User: What is the target, and where is its site?

Expert: It is a DUF1795 domain-containing protein from Enterobacteriaceae. The site spans a sheet and neighbouring helices and loops. All structures and outcomes here are computed predictions, plausible but unmeasured.

User: The target is: MNLFPVSDSNESELTFVVSRASANADDKVHAVAARIVREMETSLPEFRLESTEMTVIDGEPAVDMFYQYMEDNTPVFQRQTVILINDAQEGKKMVSYIGTCIGEFLDSHHWQYQEIMQSIKFHRQRKSA

The starting minibinder, our first parent sequence, is: MSLEELVKKARELIRQLEKVEKANQKLIHKFQRIYVELYKALKGGGKSGVVIVRHDLPIDAKEMVKALREIIREVLQ

Structure prediction before any mutation:
């Protein structure tokens, strides 16, 4: 079942993925994001950071970054939002939302990414305490 | 790329991941690209638009191997 209907799009495909990992209890989202950028700079061919911004997603501090690298003479563009979330059972976790386009990443792809991010209701850390 | 070639590349990636305890960003990106292509083969992409991968993609090498093996099995059924 398709949850995201496609009507009359003339543009390249946006691929959206979610990645989760453990984080240290004392991690800060800006430091985690900076570490990720440094790792990409050293390992991805022709990596270019286009922008980074601190933001808030569903009440959580986040880092929104946009960058590219080369794969077989074709630029791969990615937009990634990194968030640190506390899980009652597993402790602090890093959640990354990653949108990828091959060849170009247009304003319309940025809007698609933003719509997906807004439609994600993080299974909220419940208000109860 | 044919499905057969994609599966072959996925199995080669498994061998690479089995040699490391943690995947670096090069392996993480290779994993994400290959996994997404297998996912599209399994779910039937074909129109321009947005492909949403609903599964959490692991960053740990052992979990990447498990995920690759499972999706290969599903694609080849």
């Amino acid at each position: 079942m398709n949850l995201f209907p496609v009507s009359d799009s003339n543009e390249s495909e946006l691929t959206f993925v979610v990645s989760r990992a453990s984080a240290n209890a004392d991690d800060k989202v800006h430091a985690v994001a900076a570490r990720i950028v440094r790792e990409m700079e050293t390992s991805l061919p022709e990596f270019r950071l286009e922008s980074t911004e601190m933001t808030v997603i569903d009440g959580e501090p986040a880092v929104d970054m946009f960058y590219q690298y080369m794969e077989d003479n074709t630029p791969v563009f990615q937009r990634q939002t990194v968030i640190l979330i506390n899980d009652a059972q597993e402790g602090k976790k890093m959640v990354s939302y990653i949108g990828t386009c091959i060849g170009e990443f247009l304003d319309s792809h940025h809007w698609q990414y933003q719509e997906i991010m807004q439609s994600i209701k993080f299974h909220r850390q419940r208000k109860s305490a | 790329m044919s499905l057969e070639e994609l599966v072959k590349k996925a199995r080669e990636l498994i061998r690479q991941l089995e040699k490391v305890e943690k995947a670096n960003q090069k392996l993480i990106h290779k994993f994400q690209r290959i996994y997404v292509e297998l996912y599209k083969a399994l779910k039937g992409g074909g129109k321009s638009g947005v492909v949403i991968v609903r599964h959490d993609l692991p960053i740990d090498a052992k979990e990447m191997v498990k995920a690759l093996r499972e999706i290969i099995r599903e694609v080849l059924q």

Categorise the binder substitutions Lys26Tyr, His29Ala and Leu57Val together: affinity-enhancing, affinity-reducing or affinity-neutral.

Expert: Lys26 grazes target Ser43, His29 contacts target Met40, Leu44, Tyr69 and Gln78, and Leu57 lies along target Val17 to Ser19. The prediction is affinity-neutral. Ala29 keeps only Tyr69 and Val57 loses a hydrogen bond to Ser19, but Tyr26 rests against Ser43, perhaps compensating.

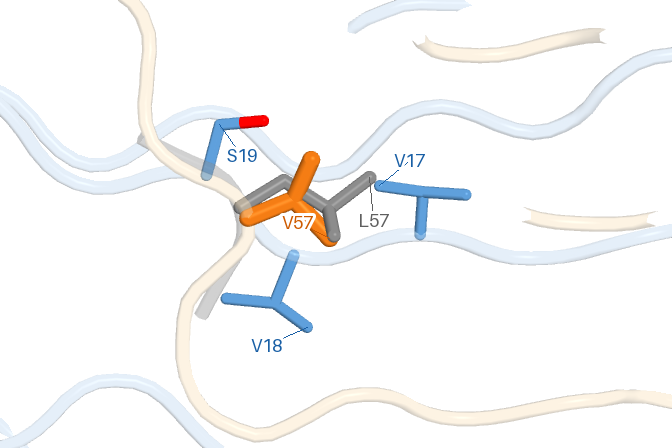
Leu57Val, old side chain gray and new orange, with target Val17, Val18 and Ser19 in blue. The close-ups each come from a single predicted structure, whose polar contacts are dashed; only those that persist from model to model count as bonds in the text.

User: Assume Gln25His, Val50Ser and Val51Arg are introduced. Is binding predicted to drop?

Expert: Gln25 touches target Glu39 and Met40, Val50 meets target Gln112, and Val51 makes backbone hydrogen bonds with target Leu14 and Phe16. Yes, it is predicted to drop sharply. No reliable pose emerges; polar replacements may disrupt the strand pairing.

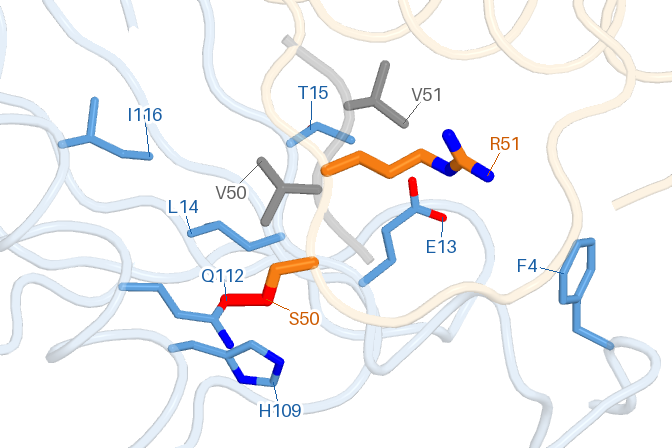
Val50Ser and Val51Arg with target Glu13, Leu14 and Gln112.

User: Would the Arg33Glu, Ser48Leu, Gly49Tyr mutant be preferred over the parent sequence?

Expert: Arg33 forms a salt bridge with target Glu71, Ser48 brushes target Glu11, and Gly49 bonds to target Leu14's backbone. No, the parent is predicted to bind far better. The mutant's placement is uncertain; Glu71 may repel Glu33, or the loop may need glycine's flexibility.

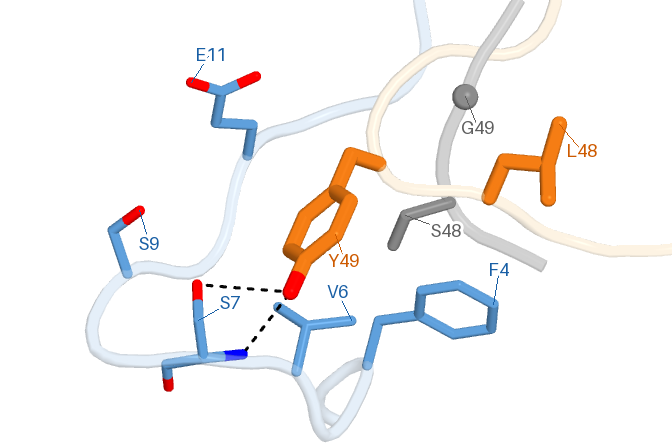
Gly49Tyr and Ser48Leu with target Phe4 and Glu11.

User: Categorise Val36His with Asp56Glu.

Expert: Val36 sits against target Thr15, and Asp56 pairs with target Arg20. The prediction is strongly affinity-reducing. No dependable complex forms, possibly because histidine crowds Thr15.

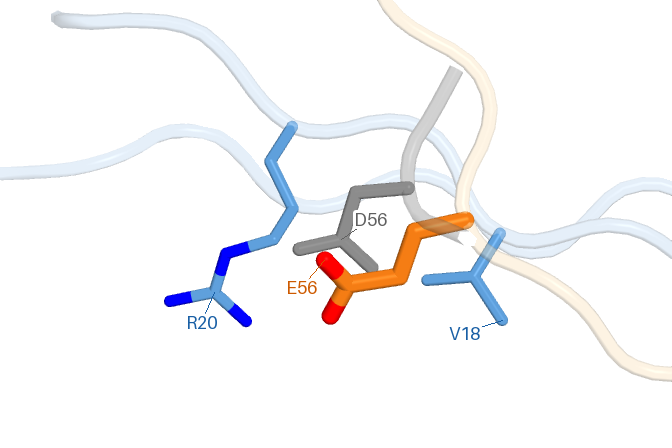
Asp56Glu with target Val18 and Arg20.

User: With Arg33Pro and Val51Ile, does binding drop?

Expert: Arg33 pairs with target Glu71, and Val51 with the target's strand. Yes, a steep drop is predicted. The pose is unresolved; proline probably distorts the binder's second helix.

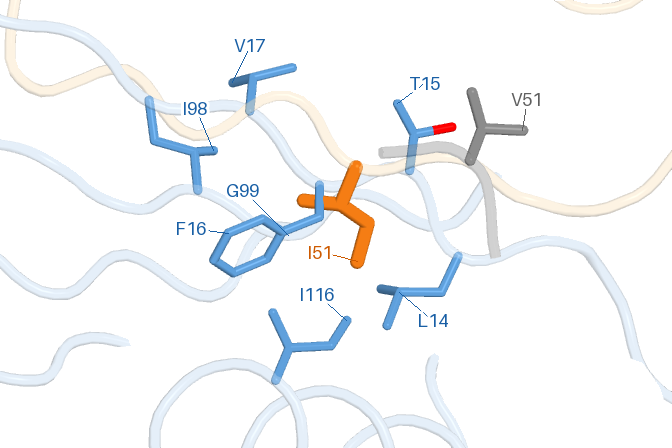
Val51Ile, overlaid on the parent's pose, with target Leu14, Thr15 and Phe16.

User: Would Arg33Ser with Ser48Met be preferred?

Expert: The originals meet target Glu71 and, faintly, Glu11. No, the parent is predicted to bind better. No convincing pose appears; serine may surrender the salt bridge without supplying other packing.

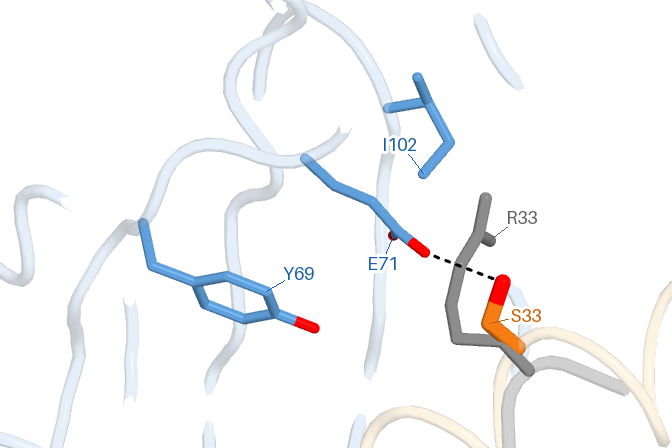
Arg33Ser with target Tyr69, Glu71 and Ile102.

User: Categorise Gln32Asp, Arg33Tyr and Arg54Lys.

Expert: Gln32 skims target Gln78 and Ile98, Arg33 pairs with Glu71, and Arg54 has no stable partner. The prediction is strongly affinity-reducing. Without a trustworthy pose, contacts cannot explain why.

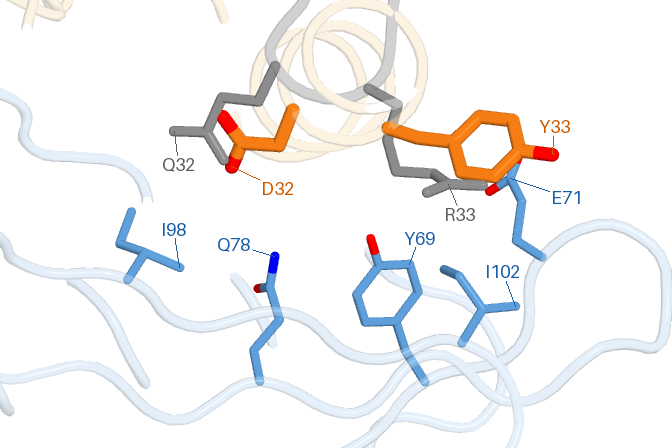
Arg33Tyr and Gln32Asp with target Glu71, Gln78 and Ile98.

User: Assume Val50Leu and Asp56Ala. Does binding drop?

Expert: Val50 touches target Gln112, and Asp56 forms a salt bridge with target Arg20. No, it is predicted to rise greatly, making this the parent sequence. Leu50 reaches target Leu14 and Ile116, Ala56 still touches Arg20, and binder Ile52 gains target Phe16. Added hydrophobic burial plausibly outweighs the lost bridge.

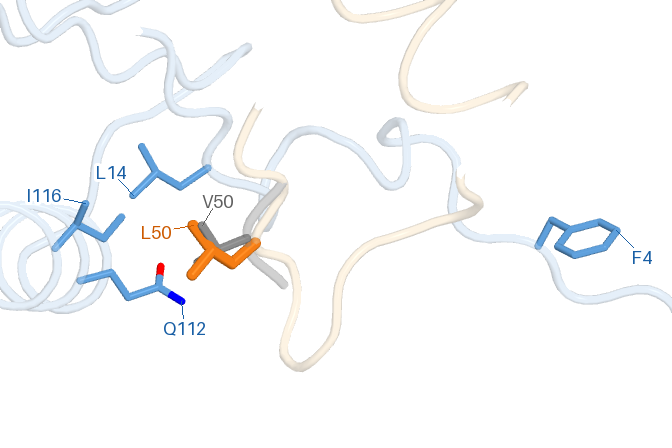
Val50Leu with target Leu14, Gln112 and Ile116.

User: Would Arg11Glu, Arg33Leu and Ile59Thr be preferred?

Expert: Arg11 has no lasting contact, Arg33 meets target Glu71 and Ile102, and Ile59 touches target Ser19 and Ala21. Yes, this mutant is predicted to bind better and becomes the parent sequence. Leu33 lies against target Phe4 and Glu71, Glu11 stays free, Thr59 loosens, and binder Leu57 gains a backbone bond to target Arg20. Nonpolar packing may replace the salt bridge, though no substitution is isolated.

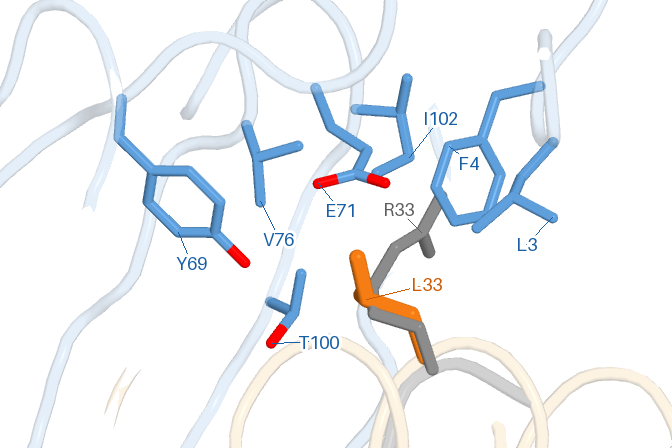
Arg33Leu with target Phe4, Glu71 and Ile102.

User: Categorise Lys9Tyr, Val51Asp and Ala56His.

Expert: Lys9 touches target Met1 and Leu3, Val51 covers target Thr15, and Ala56 meets target Arg20. The prediction is strongly affinity-reducing. Docking is uncertain; aspartate, a poor strand former, may undo the pairing.

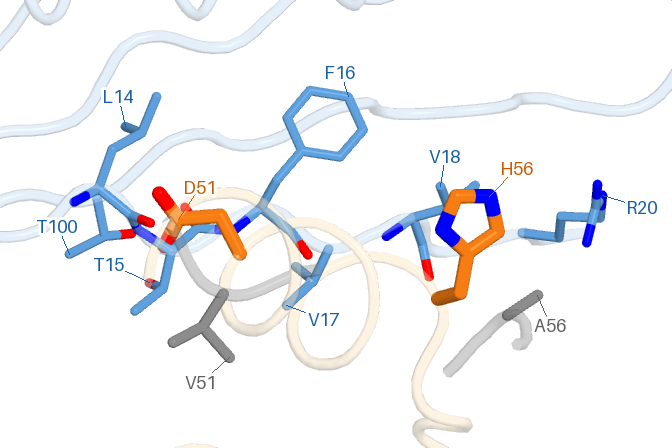
Val51Asp and Ala56His, overlaid on the parent's pose, with target Thr15 and Arg20.

User: With Gln25Tyr and Gln32His, does binding drop?

Expert: Gln25 contacts target Glu39 and Met40, while Gln32 grazes target Val17, Ser19 and Ile98. No, it is predicted to stay level, so the parent stays. Tyr25 adds target Ile36 and His32 settles on Val17, perhaps offset by binder Lys26 losing its hydrogen bond to target Ser43.

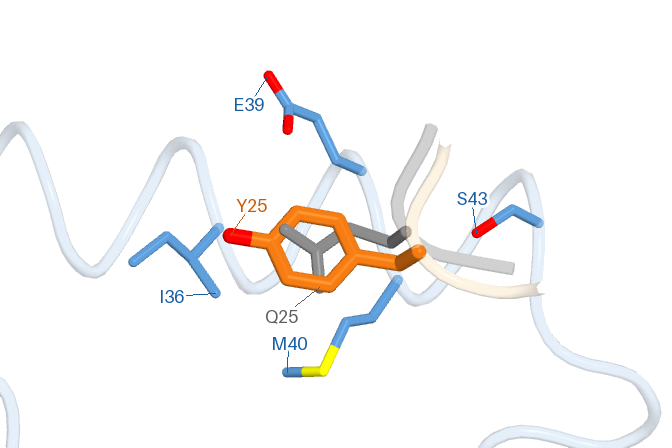
Gln25Tyr with target Ile36, Glu39 and Met40.

User: Would Gln25Tyr with His29Phe be preferred?

Expert: Gln25 sits as before; His29 touches target Met40, Leu44 and Tyr69 and hydrogen-bonds to Gln78. Yes, predicted binding improves, and both enter the parent sequence. Tyr25 again reaches Ile36, while Phe29 packs against all of histidine's partners plus target Tyr67. Since Tyr25 brings no net gain alongside His32, phenylalanine filling this largely hydrophobic pocket is the likelier cause.

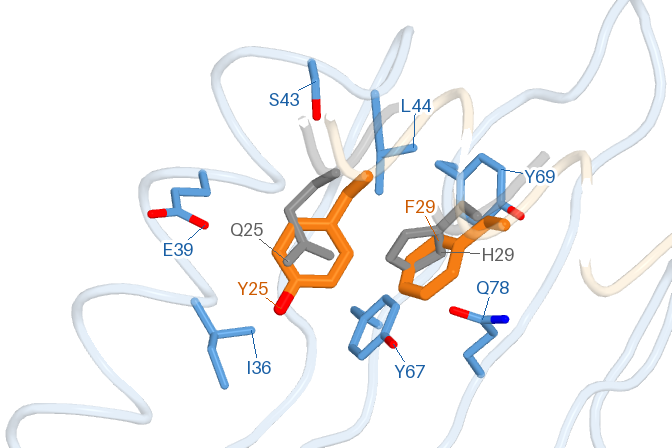
His29Phe and Gln25Tyr with target Ile36, Tyr67 and Tyr69.

User: Categorise Tyr25Arg, Gly49Lys and Val53Glu.

Expert: Tyr25 covers target Ile36, Glu39 and Met40; Gly49 and Val53 bond to the backbones of target Leu14 and Phe16. The prediction is strongly affinity-reducing. Arg25 adds a salt bridge to Glu39, but both backbone bonds vanish, suggesting the pairing frays at each end.

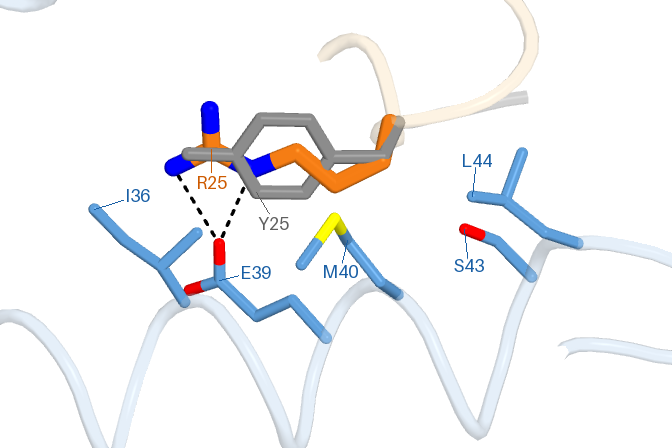
Tyr25Arg with target Ile36, Glu39 and Met40.

User: Assume Lys26Glu and Val51Leu. Does binding drop?

Expert: Lys26 rests on target Ser43, and Val51 on target Glu13 and Thr15. No, it is predicted to hold level, and the parent stays. Glu26 makes only glancing contact, but Leu51 keeps Thr15 and the backbone bonds, which probably matter more.

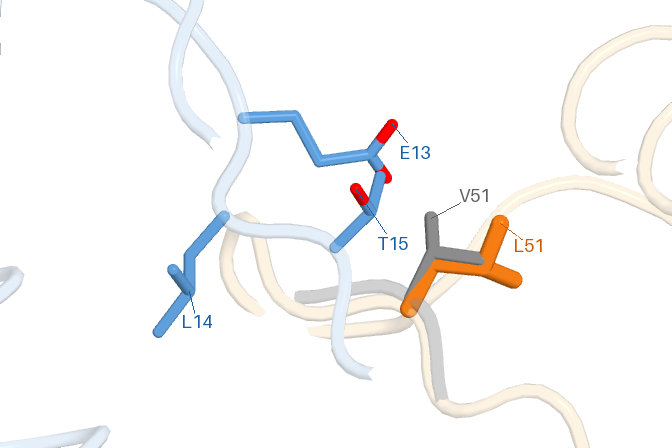
Val51Leu with target Glu13, Leu14 and Thr15.

User: Would Tyr25Arg, Gln32Trp and Leu50Tyr be preferred?

Expert: Tyr25 lies on the target's helix, Gln32 skims its sheet, and Leu50 touches target Leu14 and Ile116. No, the parent is predicted to bind far better. Arg25 pairs with target Glu39, Trp32 presses on target Val17 and Ile98, and Tyr50 adds target Gln112, yet binder Asn24 and Gly49 lose contacts. Added bulk may shift the binder.

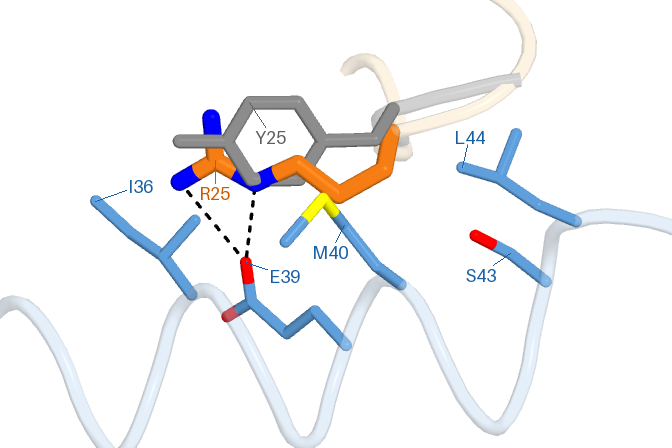
Tyr25Arg with target Glu39, Met40 and Ser43.

User: Categorise Leu50Tyr with Ala56Val.

Expert: Leu50 touches target Leu14 and Ile116; Ala56 brushes target Val18 and Arg20. The prediction is affinity-neutral, leaving the parent unchanged. Tyr50 adds Gln112 and Val56 meets target Val18 and Ser19, perhaps balancing Gly49's lost bond. Tyr50 alone therefore seems unlikely to explain the previous mutant's fall.

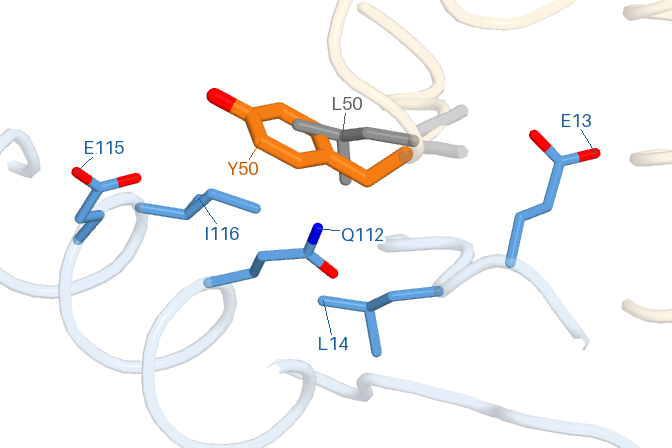
Leu50Tyr with target Leu14, Gln112 and Ile116.

User: With Glu37Asp and Val51Glu, does binding drop?

Expert: Glu37 sits near the like-charged target Glu13, while Val51 touches Glu13 and Thr15 and bonds to Leu14 and Phe16. Yes, a large drop is predicted. Asp37 disengages and Glu51 keeps only the Phe16 bond, possibly because Glu13 repels it.

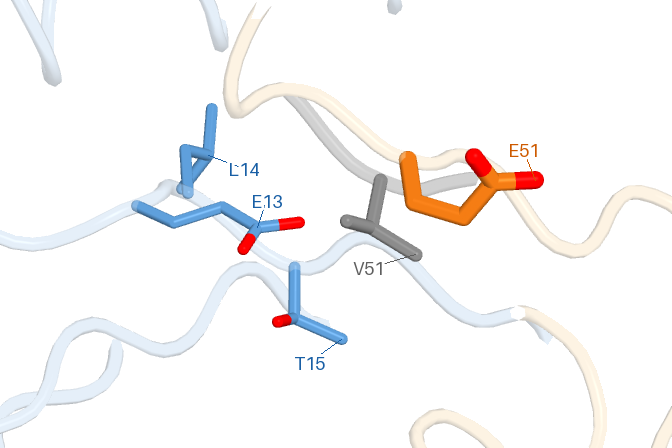
Val51Glu with target Glu13, Leu14 and Thr15.

User: Which design is best overall?

Expert: It carries Arg11Glu, Gln25Tyr, His29Phe, Arg33Leu, Val50Leu, Asp56Ala and Ile59Thr, and is predicted to bind far better than the start, with a confidently modelled interface: MSLEELVKKAEELIRQLEKVEKANYKLIFKFQLIYVELYKALKGGGKSGLVIVRHALPTDAKEMVKALREIIREVLQ

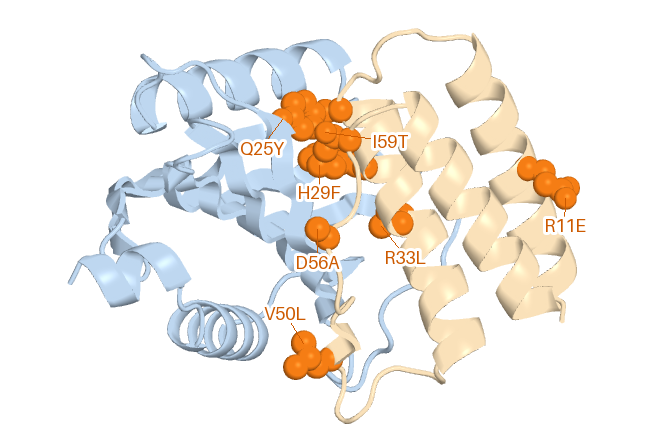
The final complex, target pale blue and binder pale orange, with substituted side chains as orange spheres.

User: What does this target want from a binder?

Expert: The predictions favor backbone pairing from binder Gly49, Val51, Val53 and Leu57 to target Leu14, Phe16 and Val18. Along that stretch, they favor leucine or tyrosine at 50, against target Leu14 and Ile116, and valine or leucine at 51.

On the binder's helix, they favor phenylalanine at 29 in the pocket around target Met40 and Tyr69, accompanied by Tyr25, Leu33 and Val36, with Lys40 pairing with target Glu13. The starting salt bridges at 33 and 56 appear dispensable.

They disfavor charge at 51 or 53, large residues at 49, arginine at 25, and proline or glutamate at 33, though each warning rests on mutants with several substitutions.